# A nanobody against a HIT domain-containing protein

The starting design was a 113-residue nanobody, modelled against a mostly helical patch of a HIT domain-containing protein from Alteromonadaceae. All structures and binding outcomes described here were computed, and none was measured.

Target sequence: MSFCLDQRLQNDTIFLTDFSLCRLLLMNDKQYPWLILVPRVANLTEMHQLDLHQVTLYNQESMAVSQFLVDCYAPETLNIAALGNIVRQLHVHHIARFTSDKAWPKPIWGLYESQPYSDREVSEIRQQCLANESIKQLLVAPK

Starting nanobody: QVQLVESGGGLVQPGRSLRLSCAASGYSSGFGAMAWYRQAPGKQRELVASIDILSVARYADSVKGRFTISRDNGKNTVYLQMNSLKPEDTAVYYCNVRNTDYWGQGTQVTVSS

Structure prediction before any mutation:
């Protein structure tokens, strides 16, 4: 069975790039710098279902995404979580948080309606993502 | 090699304005979050303002409402507009690429009657 991205994730996010294991998505809510890693493994719902090689790839990719958020946004902290209650496909949120952000100090889920990015904002984020040294080292060849 | 060059400092009277510039070069991947810091004689260097890749700015409480940070990504330049200057704003102002050791040489701002 081949990997297929959950339709809710597809509808709510913007594709940035693929790593060796994970797809990197931008949540279309500009209130928070919010990236999602989705391991491209069929029928995957939980982190413990990954084998050791896959966990190693995931950790490298997650660390690069975390460094990218720090480089671009200089946040107070990162929130990293997997929440499988609605979308069962394993997807791991990486969120840059600020003491000034709208939800501080609460988790961001369920508080405010999303505010979409403009095309120009998405283009800037994608450009910075693909050029970031930590991200760039893990990019796969374009298809 | 990354180079950051500050300019625009000087001697001004209280209540006046200055605009600082930081020209950045040598960074092949573009510049992430940028900041202005300042250091007064005998004091620790402190964050004044920062700006992210989408031009969202954040300020130290001591300068909110008086200072404005901005960026021009086409020129790789970051600015600090300093209005309503006070004697306690006297310091060397440094430009920094956030979370790196890349610093400018600094520009002196002196606010004195």
């Amino acid at each position: 069975m081949s990997f297929c991205l959950d339709q809710r994730l597809q509808n709510d996010t913007i594709f940035l790039t693929d790593f060796s294991l994970c797809r990197l998505l931008l949540m279309n809510d500009k209130q928070y710098p919010w990236l999602i890693l989705v391991p491209r493994v069929a029928n995957l719902t939980e982190m413990h279902q990954l084998d050791l090689h896959q966990v190693t790839l995931y950790n490298q990719e997650s660390m690069a995404v975390s460094q990218f958020l720090v480089d671009c946004y200089a946040p107070e902290t990162l929130n990293i979580a997997a929440l499988g209650n609605i979308v069962r496909q394993l997807h791991v949120h990486h969120i840059a948080r600020f003491t000034s952000d709208k939800a501080w100090p609460k988790p961001i889920w369920g508080l405010y309606e999303s505010q979409p990015y403009s095309d120009r904002e998405v283009s800037e984020i994608r450009q910075q993502c693909l050029a970031n040294e930590s991200i760039k080292q893990l990019l796969v060849a374009p298809k | 090699q990354v180079q950051l060059v500050e300019s625009g400092g000087g001697l001004v009277q209280p209540g006046r304005s200055l605009r600082l510039s930081c020209a950045a070069s040598g960074y092949s991947s573009g510049f992430g979050a940028m900041a202005w810091y300042r250091q007064a004689p005998g004091k620790q260097r402190e964050l004044v303002a920062s700006i992210d890749i989408l031009s969202v700015a954040r300020y130290a409480d001591s300068v909110k409402g008086r200072f404005t940070i901005s960026r021009d990504n086409g020129k790789n330049t970051v600015y600090l507009q300093m209005n309503s200057l006070k004697p306690e704003d006297t310091a060397v102002y440094y430009c920094n690429v956030r979370n790196t050791d890349y610093w400018g040489q600094g520009t002196q701002v002196t606010v004195s009657s």

Residues are numbered sequentially along each chain, without an antibody numbering scheme. The binder's A33 (CDR1) and I53 (CDR2) formed backbone-to-backbone hydrogen bonds with target D71 and C72, respectively. CDR2 side chains lay against a surface that included target Y73, F98, Y117 and I125, while CDR3 met target V70 and A74. Each variant was made from the best design so far, called the baseline, and compared with it.

## Across the three binding loops

The first variant, G32R, replaced a CDR1 glycine that only grazed target D71 and C72. Edited in this way, the binder was predicted to bind far less strongly. No reliable pose emerged, perhaps because arginine needed more room than the site offered, and the baseline stood.

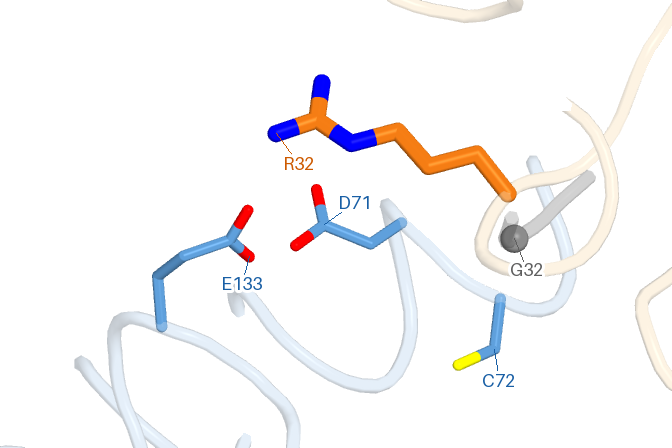
G32R is shown near target D71, C72 and E133, with the old side chain gray, the new one orange and target residues blue. Each close-up shows one of several predicted models, with close polar atoms joined by dashes; a bond that most other predictions lack is treated as absent in the text.

T100S changed a CDR3 threonine with no lasting target contact. It rendered the modelled binder stickier and was carried forward. Serine made no steady contact either, but binder A33 now rested against target C72, Y73 and A74, while binder N99 lost its hydrogen bond to the backbone of target V70. Removing a methyl group may have let the loops settle differently.

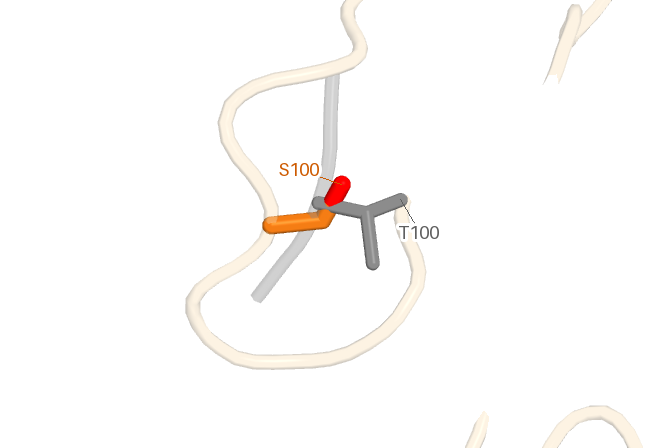
T100S is shown with no target residue near enough to draw.

I53F, R58L and N99Y came together. Isoleucine had packed against target C72, Y73, I125 and Q128, arginine against F98, and asparagine against V70. With these replacements in place, predicted binding was far weaker than for the baseline. The variant had no dependable pose and was dropped. The larger rings may have crowded the interface, though no single replacement could be blamed.

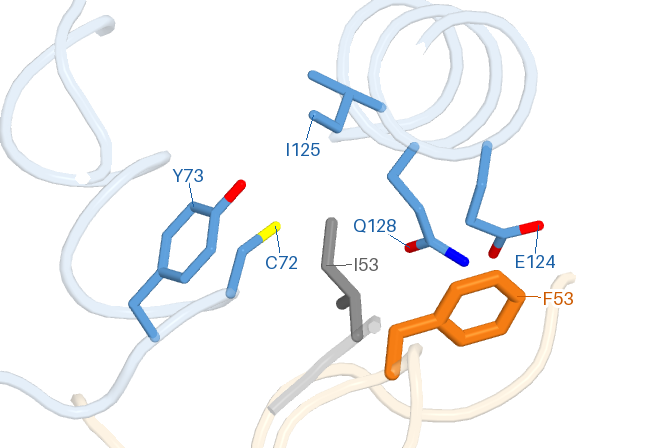
I53F, laid onto the earlier design's pose, is shown among target C72, Y73, I125 and Q128.

The next variant combined S29G, G30R and R98Y. Serine had brushed target A131, glycine had no steady partner, and arginine by now only skimmed target V70. Given these replacements, the binder was expected to bind more strongly, and all three entered the baseline.

Binder R30 formed a salt bridge with target E124, hydrogen-bonded to Q127 and lay along Q127 and Q128. Binder Y98 covered target V70 and A74, while binder G29 held no contact. The backbone of binder F31 gained a hydrogen bond to target Q128, and binder A33 left target A74. Both the charge pairing and the aromatic cover over small nonpolar residues plausibly helped, but their shares were not separated.

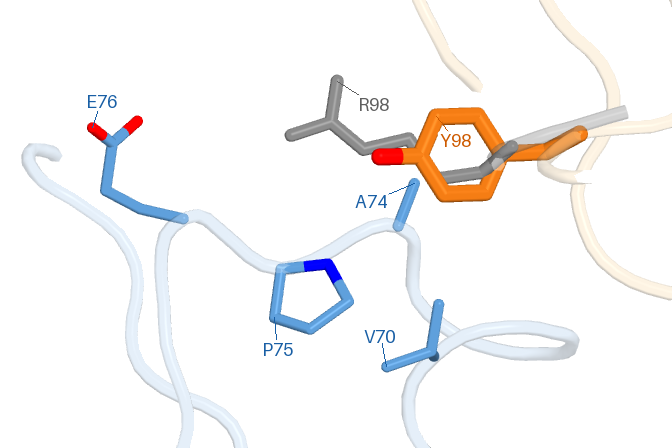
R98Y is shown beside target V70, A74, P75 and E76.

## Two positions in CDR2

D52S shortened an aspartate that leaned on target Y73. It left the binder far less sticky in the prediction and was not kept. No trustworthy pose was found; serine may have been too small to preserve the packing or support the loop's shape.

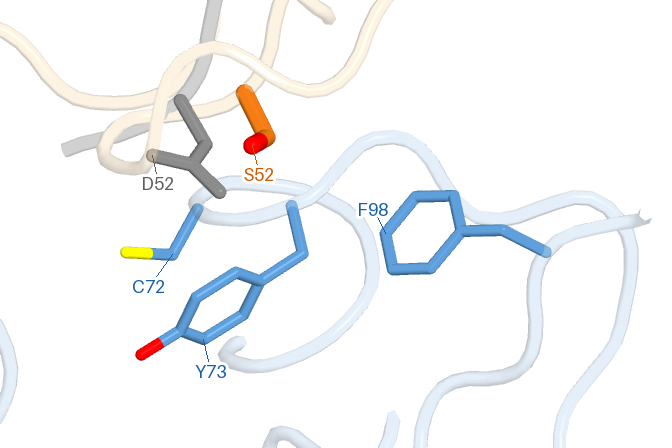
D52S is shown near target C72, Y73 and F98.

V56T altered a valine without a regular partner on the target. With it in place, computed binding was about the same, and valine stayed. Threonine likewise made no lasting contact, consistent with a similarly shaped side chain being tolerated away from the interface.

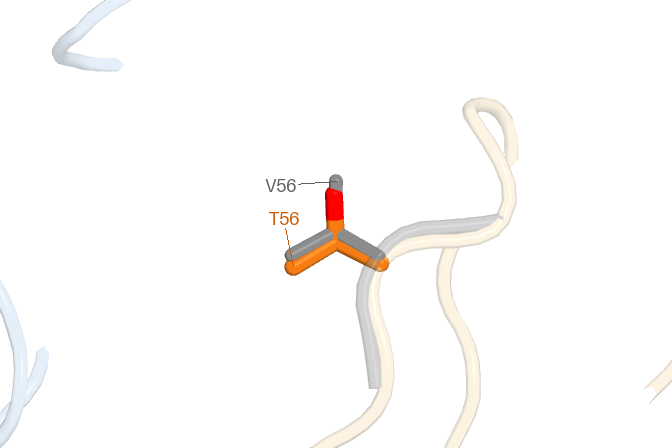
V56T is shown with no target residue in drawing range.

## CDR1 and the surface around target D71

R30S, G32K and A33H were introduced together. Arginine had engaged target E124, Q127 and Q128, glycine had grazed D71, C72 and Q128, and alanine had bonded to the D71 backbone and touched C72. So edited, the binder was predicted to bind far less strongly, and the baseline remained. The variant could not be placed with confidence. Loss of the salt bridge, added bulk beside the backbone pairing, or both could have been responsible.

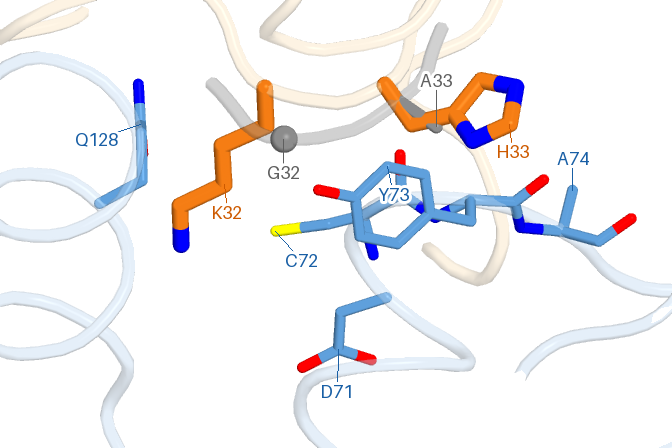
A33H and G32K are shown near target D71, C72, Y73, A74 and Q128.

G32Q changed only the glycine lying lightly against target D71, C72 and Q128. It made the modelled binder far less sticky and was discarded. Glutamine packed against target D71, but binder L54 lost target Y117 and E121, suggesting that making room in CDR1 disturbed the seating of CDR2.

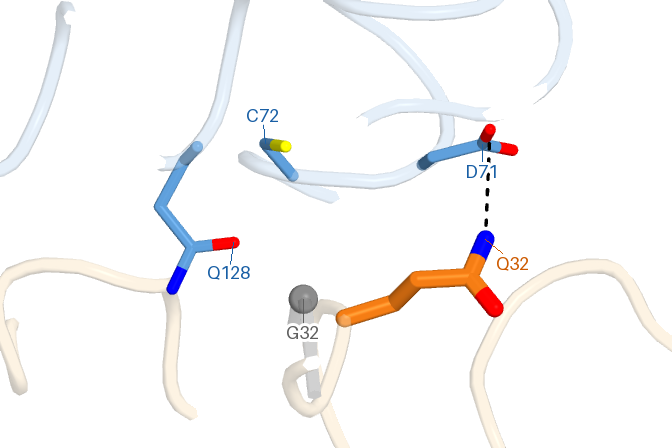
G32Q is shown beside target D71, C72 and Q128.

Another variant combined R30G, A57G and Y98R. Arginine had held target E124, Q127 and Q128, alanine had no steady contact, and tyrosine had covered target V70 and A74. With the three in place, predicted binding was weaker, and the set was not adopted. Neither glycine engaged the target, binder R98 lay against target D71, and binder F31 lost its hydrogen bond to target Q128. The reversions at positions 30 and 98 seemed the likely cause, although neither was isolated.

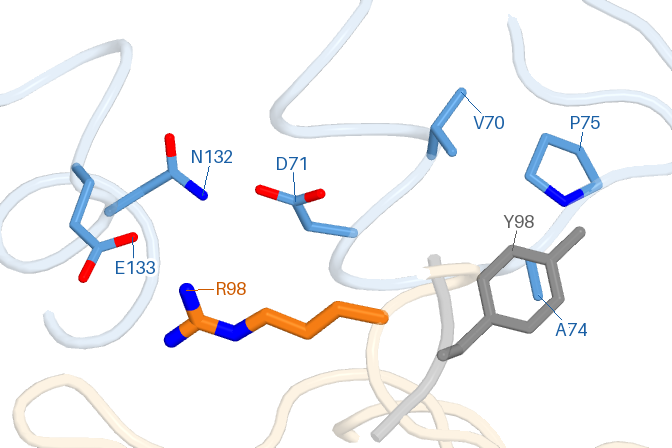
Y98R is shown near target V70, D71, A74 and P75.

## The target's aromatic residues Y73 and F98

D52Y put a ring in place of the aspartate next to target Y73. Carrying this replacement, the binder was expected to bind far less strongly, and aspartate was retained. There was no convincing pose, possibly because tyrosine could not fit so close to the target.

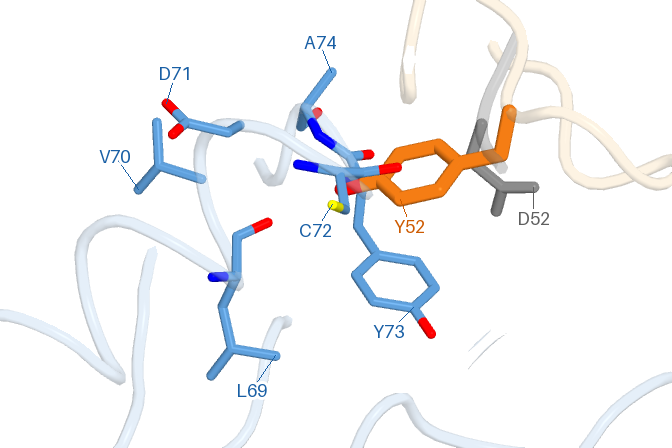
D52Y, laid onto the earlier design's pose, is shown against target residues L69 through A74.

D52N exchanged the same aspartate, still against target Y73, for its neutral amide. It rendered the binder far less sticky in the model and was set aside. Asparagine kept the packing and hydrogen-bonded to the backbone of target Y73, but the pose shifted. Binder L54 gained target Y73, whereas binder R30 lost its hydrogen bond to target Q127, and binder A33 and I53 lost packing against target C72 and I125, respectively. Since smaller, larger and similarly sized residues all fared poorly, the carboxylate itself probably helped maintain the binding geometry.

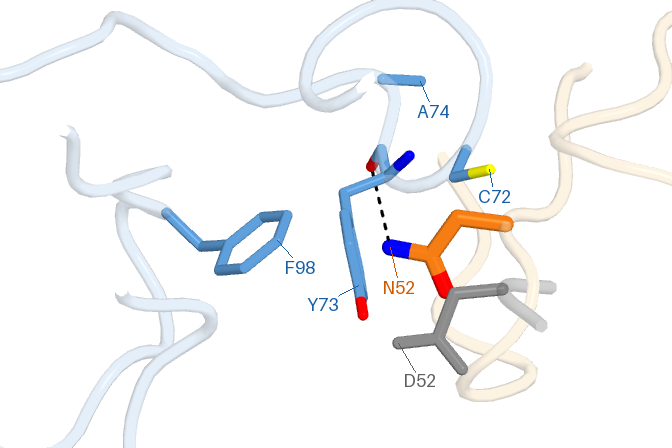
D52N is shown near target C72, Y73, A74 and F98.

R58V replaced the arginine resting on target F98. With valine in place, computed binding was far weaker, so arginine stayed. Valine made no steady contact and was presumably too short to reach the ring, which arginine can meet with its long chain and flat, charged tip.

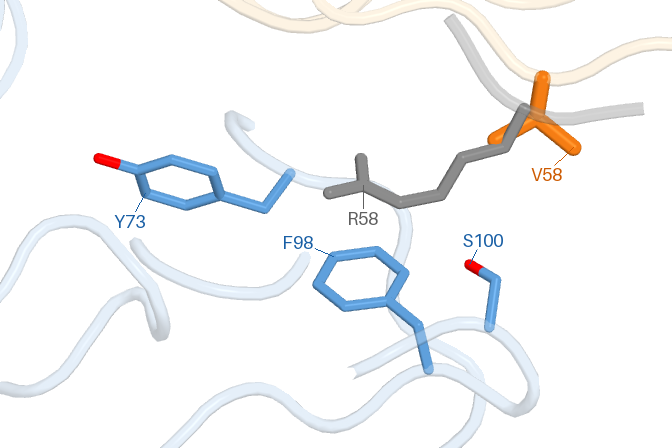
R58V is shown with target Y73, F98 and S100.

## Between the target helices bearing C72 and I125

G32R was tried again on the current baseline, where glycine skimmed target D71, C72 and Q128. Thus changed, the binder was predicted to bind less strongly, and glycine was kept. This time arginine formed a salt bridge with target D71. The backbone hydrogen bond to target Q128 passed from binder F31 to R30, and F31 packed against target Q128 and A131. However, binder I53 lost target I125 and binder L54 lost target Y117. As with glutamine, a local gain apparently came at the expense of CDR2 packing.

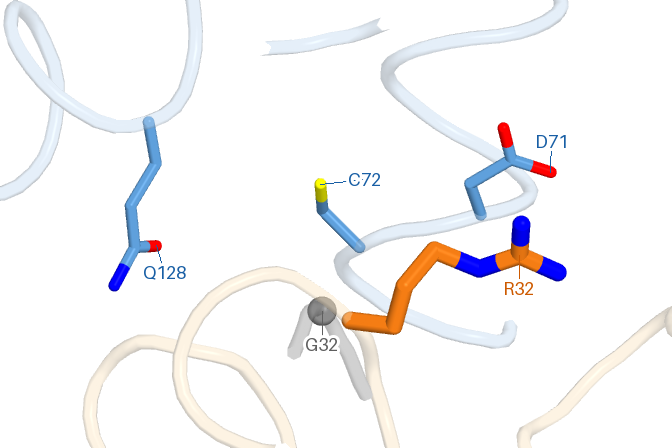
G32R is shown beside target D71, C72 and Q128.

I53L moved the branch point of the side chain nestled against target C72, Y73, I125 and Q128. It left the modelled binder about as sticky as before, and isoleucine remained. Leucine preserved those contacts and the backbone hydrogen bond, and also reached target F68. That gain may have been offset elsewhere, as binder R30 lost its hydrogen bond to target Q127 and binder L54 left target Y117.

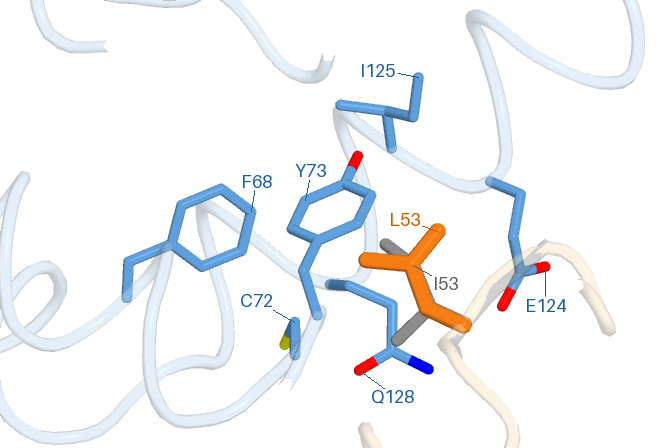
I53L is shown among target F68, C72, Y73, I125 and Q128.

L54D replaced the leucine lying against target Y117, E121, E124 and I125. With aspartate there, predicted binding was far weaker, and the variant, which had no reliable pose, was dropped. A likely reason was that it removed nonpolar packing while bringing a negative charge near the target's glutamates.

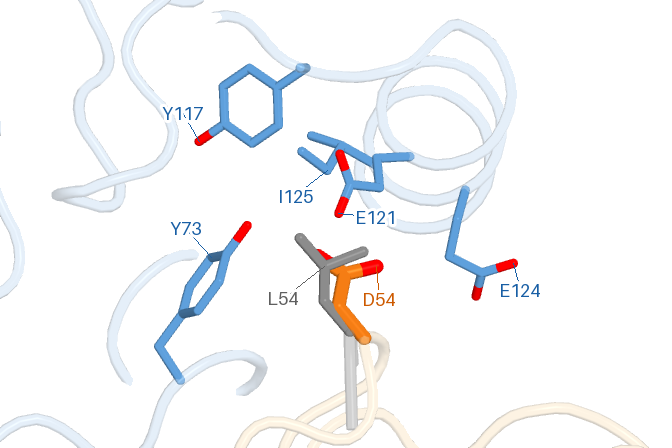
L54D, laid onto the earlier design's pose, is shown near target Y117, E121, E124 and I125.

## Around binder R58 and in CDR1

A57G, now on its own, removed the methyl group of an alanine with no lasting target contact. Edited this way, the binder was expected to bind more strongly, and it became the baseline. Glycine made no steady contact either, so the contacts did not explain the gain.

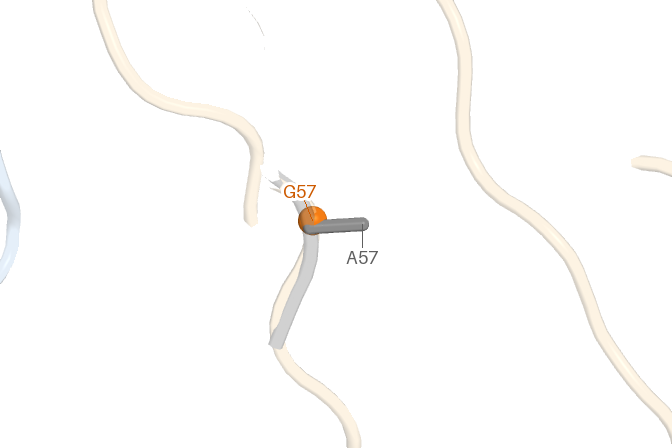
A57G is shown with no target residue close enough to include.

F31Y, A33N and R58L were made together. Phenylalanine had bonded through its backbone to target Q128, alanine had paired with the D71 backbone and touched C72, and arginine had rested on F98. The combination rendered the binder far less sticky in the prediction and was rejected. No credible pose was obtained. Loss of the arginine was a plausible contributor, given R58V, but crowding in CDR1 could not be excluded.

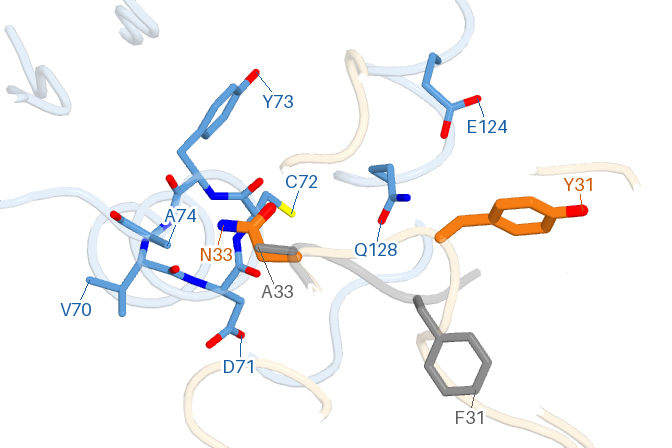
A33N and F31Y, laid onto the earlier design's pose, are shown near target D71, C72, Y73, E124 and Q128.

## The interface as a whole

The best design carried S29G, G30R, A57G, R98Y and T100S. It was predicted to bind far more strongly than the starting nanobody, and its interface was modelled with confidence.

Final nanobody: QVQLVESGGGLVQPGRSLRLSCAASGYSGRFGAMAWYRQAPGKQRELVASIDILSVGRYADSVKGRFTISRDNGKNTVYLQMNSLKPEDTAVYYCNVYNSDYWGQGTQVTVSS

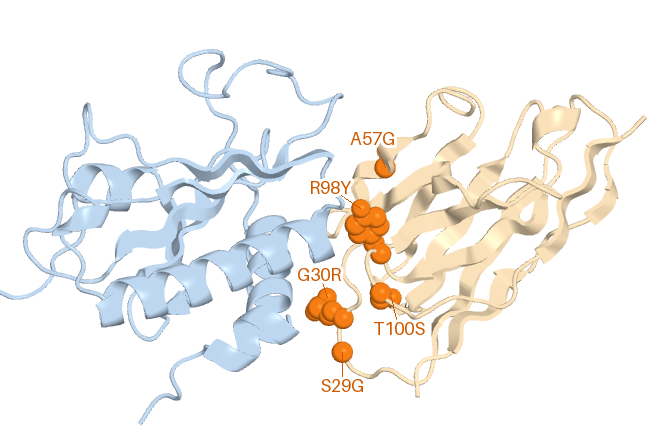
The final complex is shown with the target pale blue, the binder pale orange and side chains that differ from the start as orange spheres.

The predictions favored a binder anchored by backbone hydrogen bonds from its positions 33 and 53 to target D71 and C72, with CDR2 supplying much of the packing. That loop did best with aspartate at 52 beside target Y73, isoleucine or leucine at 53, nonpolar leucine at 54 against target Y117 and I125, and a long arginine at 58 reaching target F98.

Around this core, the models favored arginine at 30, facing target E124 and Q127, together with tyrosine at 98 over target V70 and A74. They preferred glycine at 32 and probably a small alanine at 33, although the latter was only changed in combinations. Binder G57 and S100 helped without steadily touching the target.

The changes to avoid, on these predictions, were bulk at 32, loss of the carboxylate at 52, a negative charge at 54 and a short side chain at 58. Even a new salt bridge or hydrogen bond brought no predicted benefit when the existing CDR2 packing loosened with it.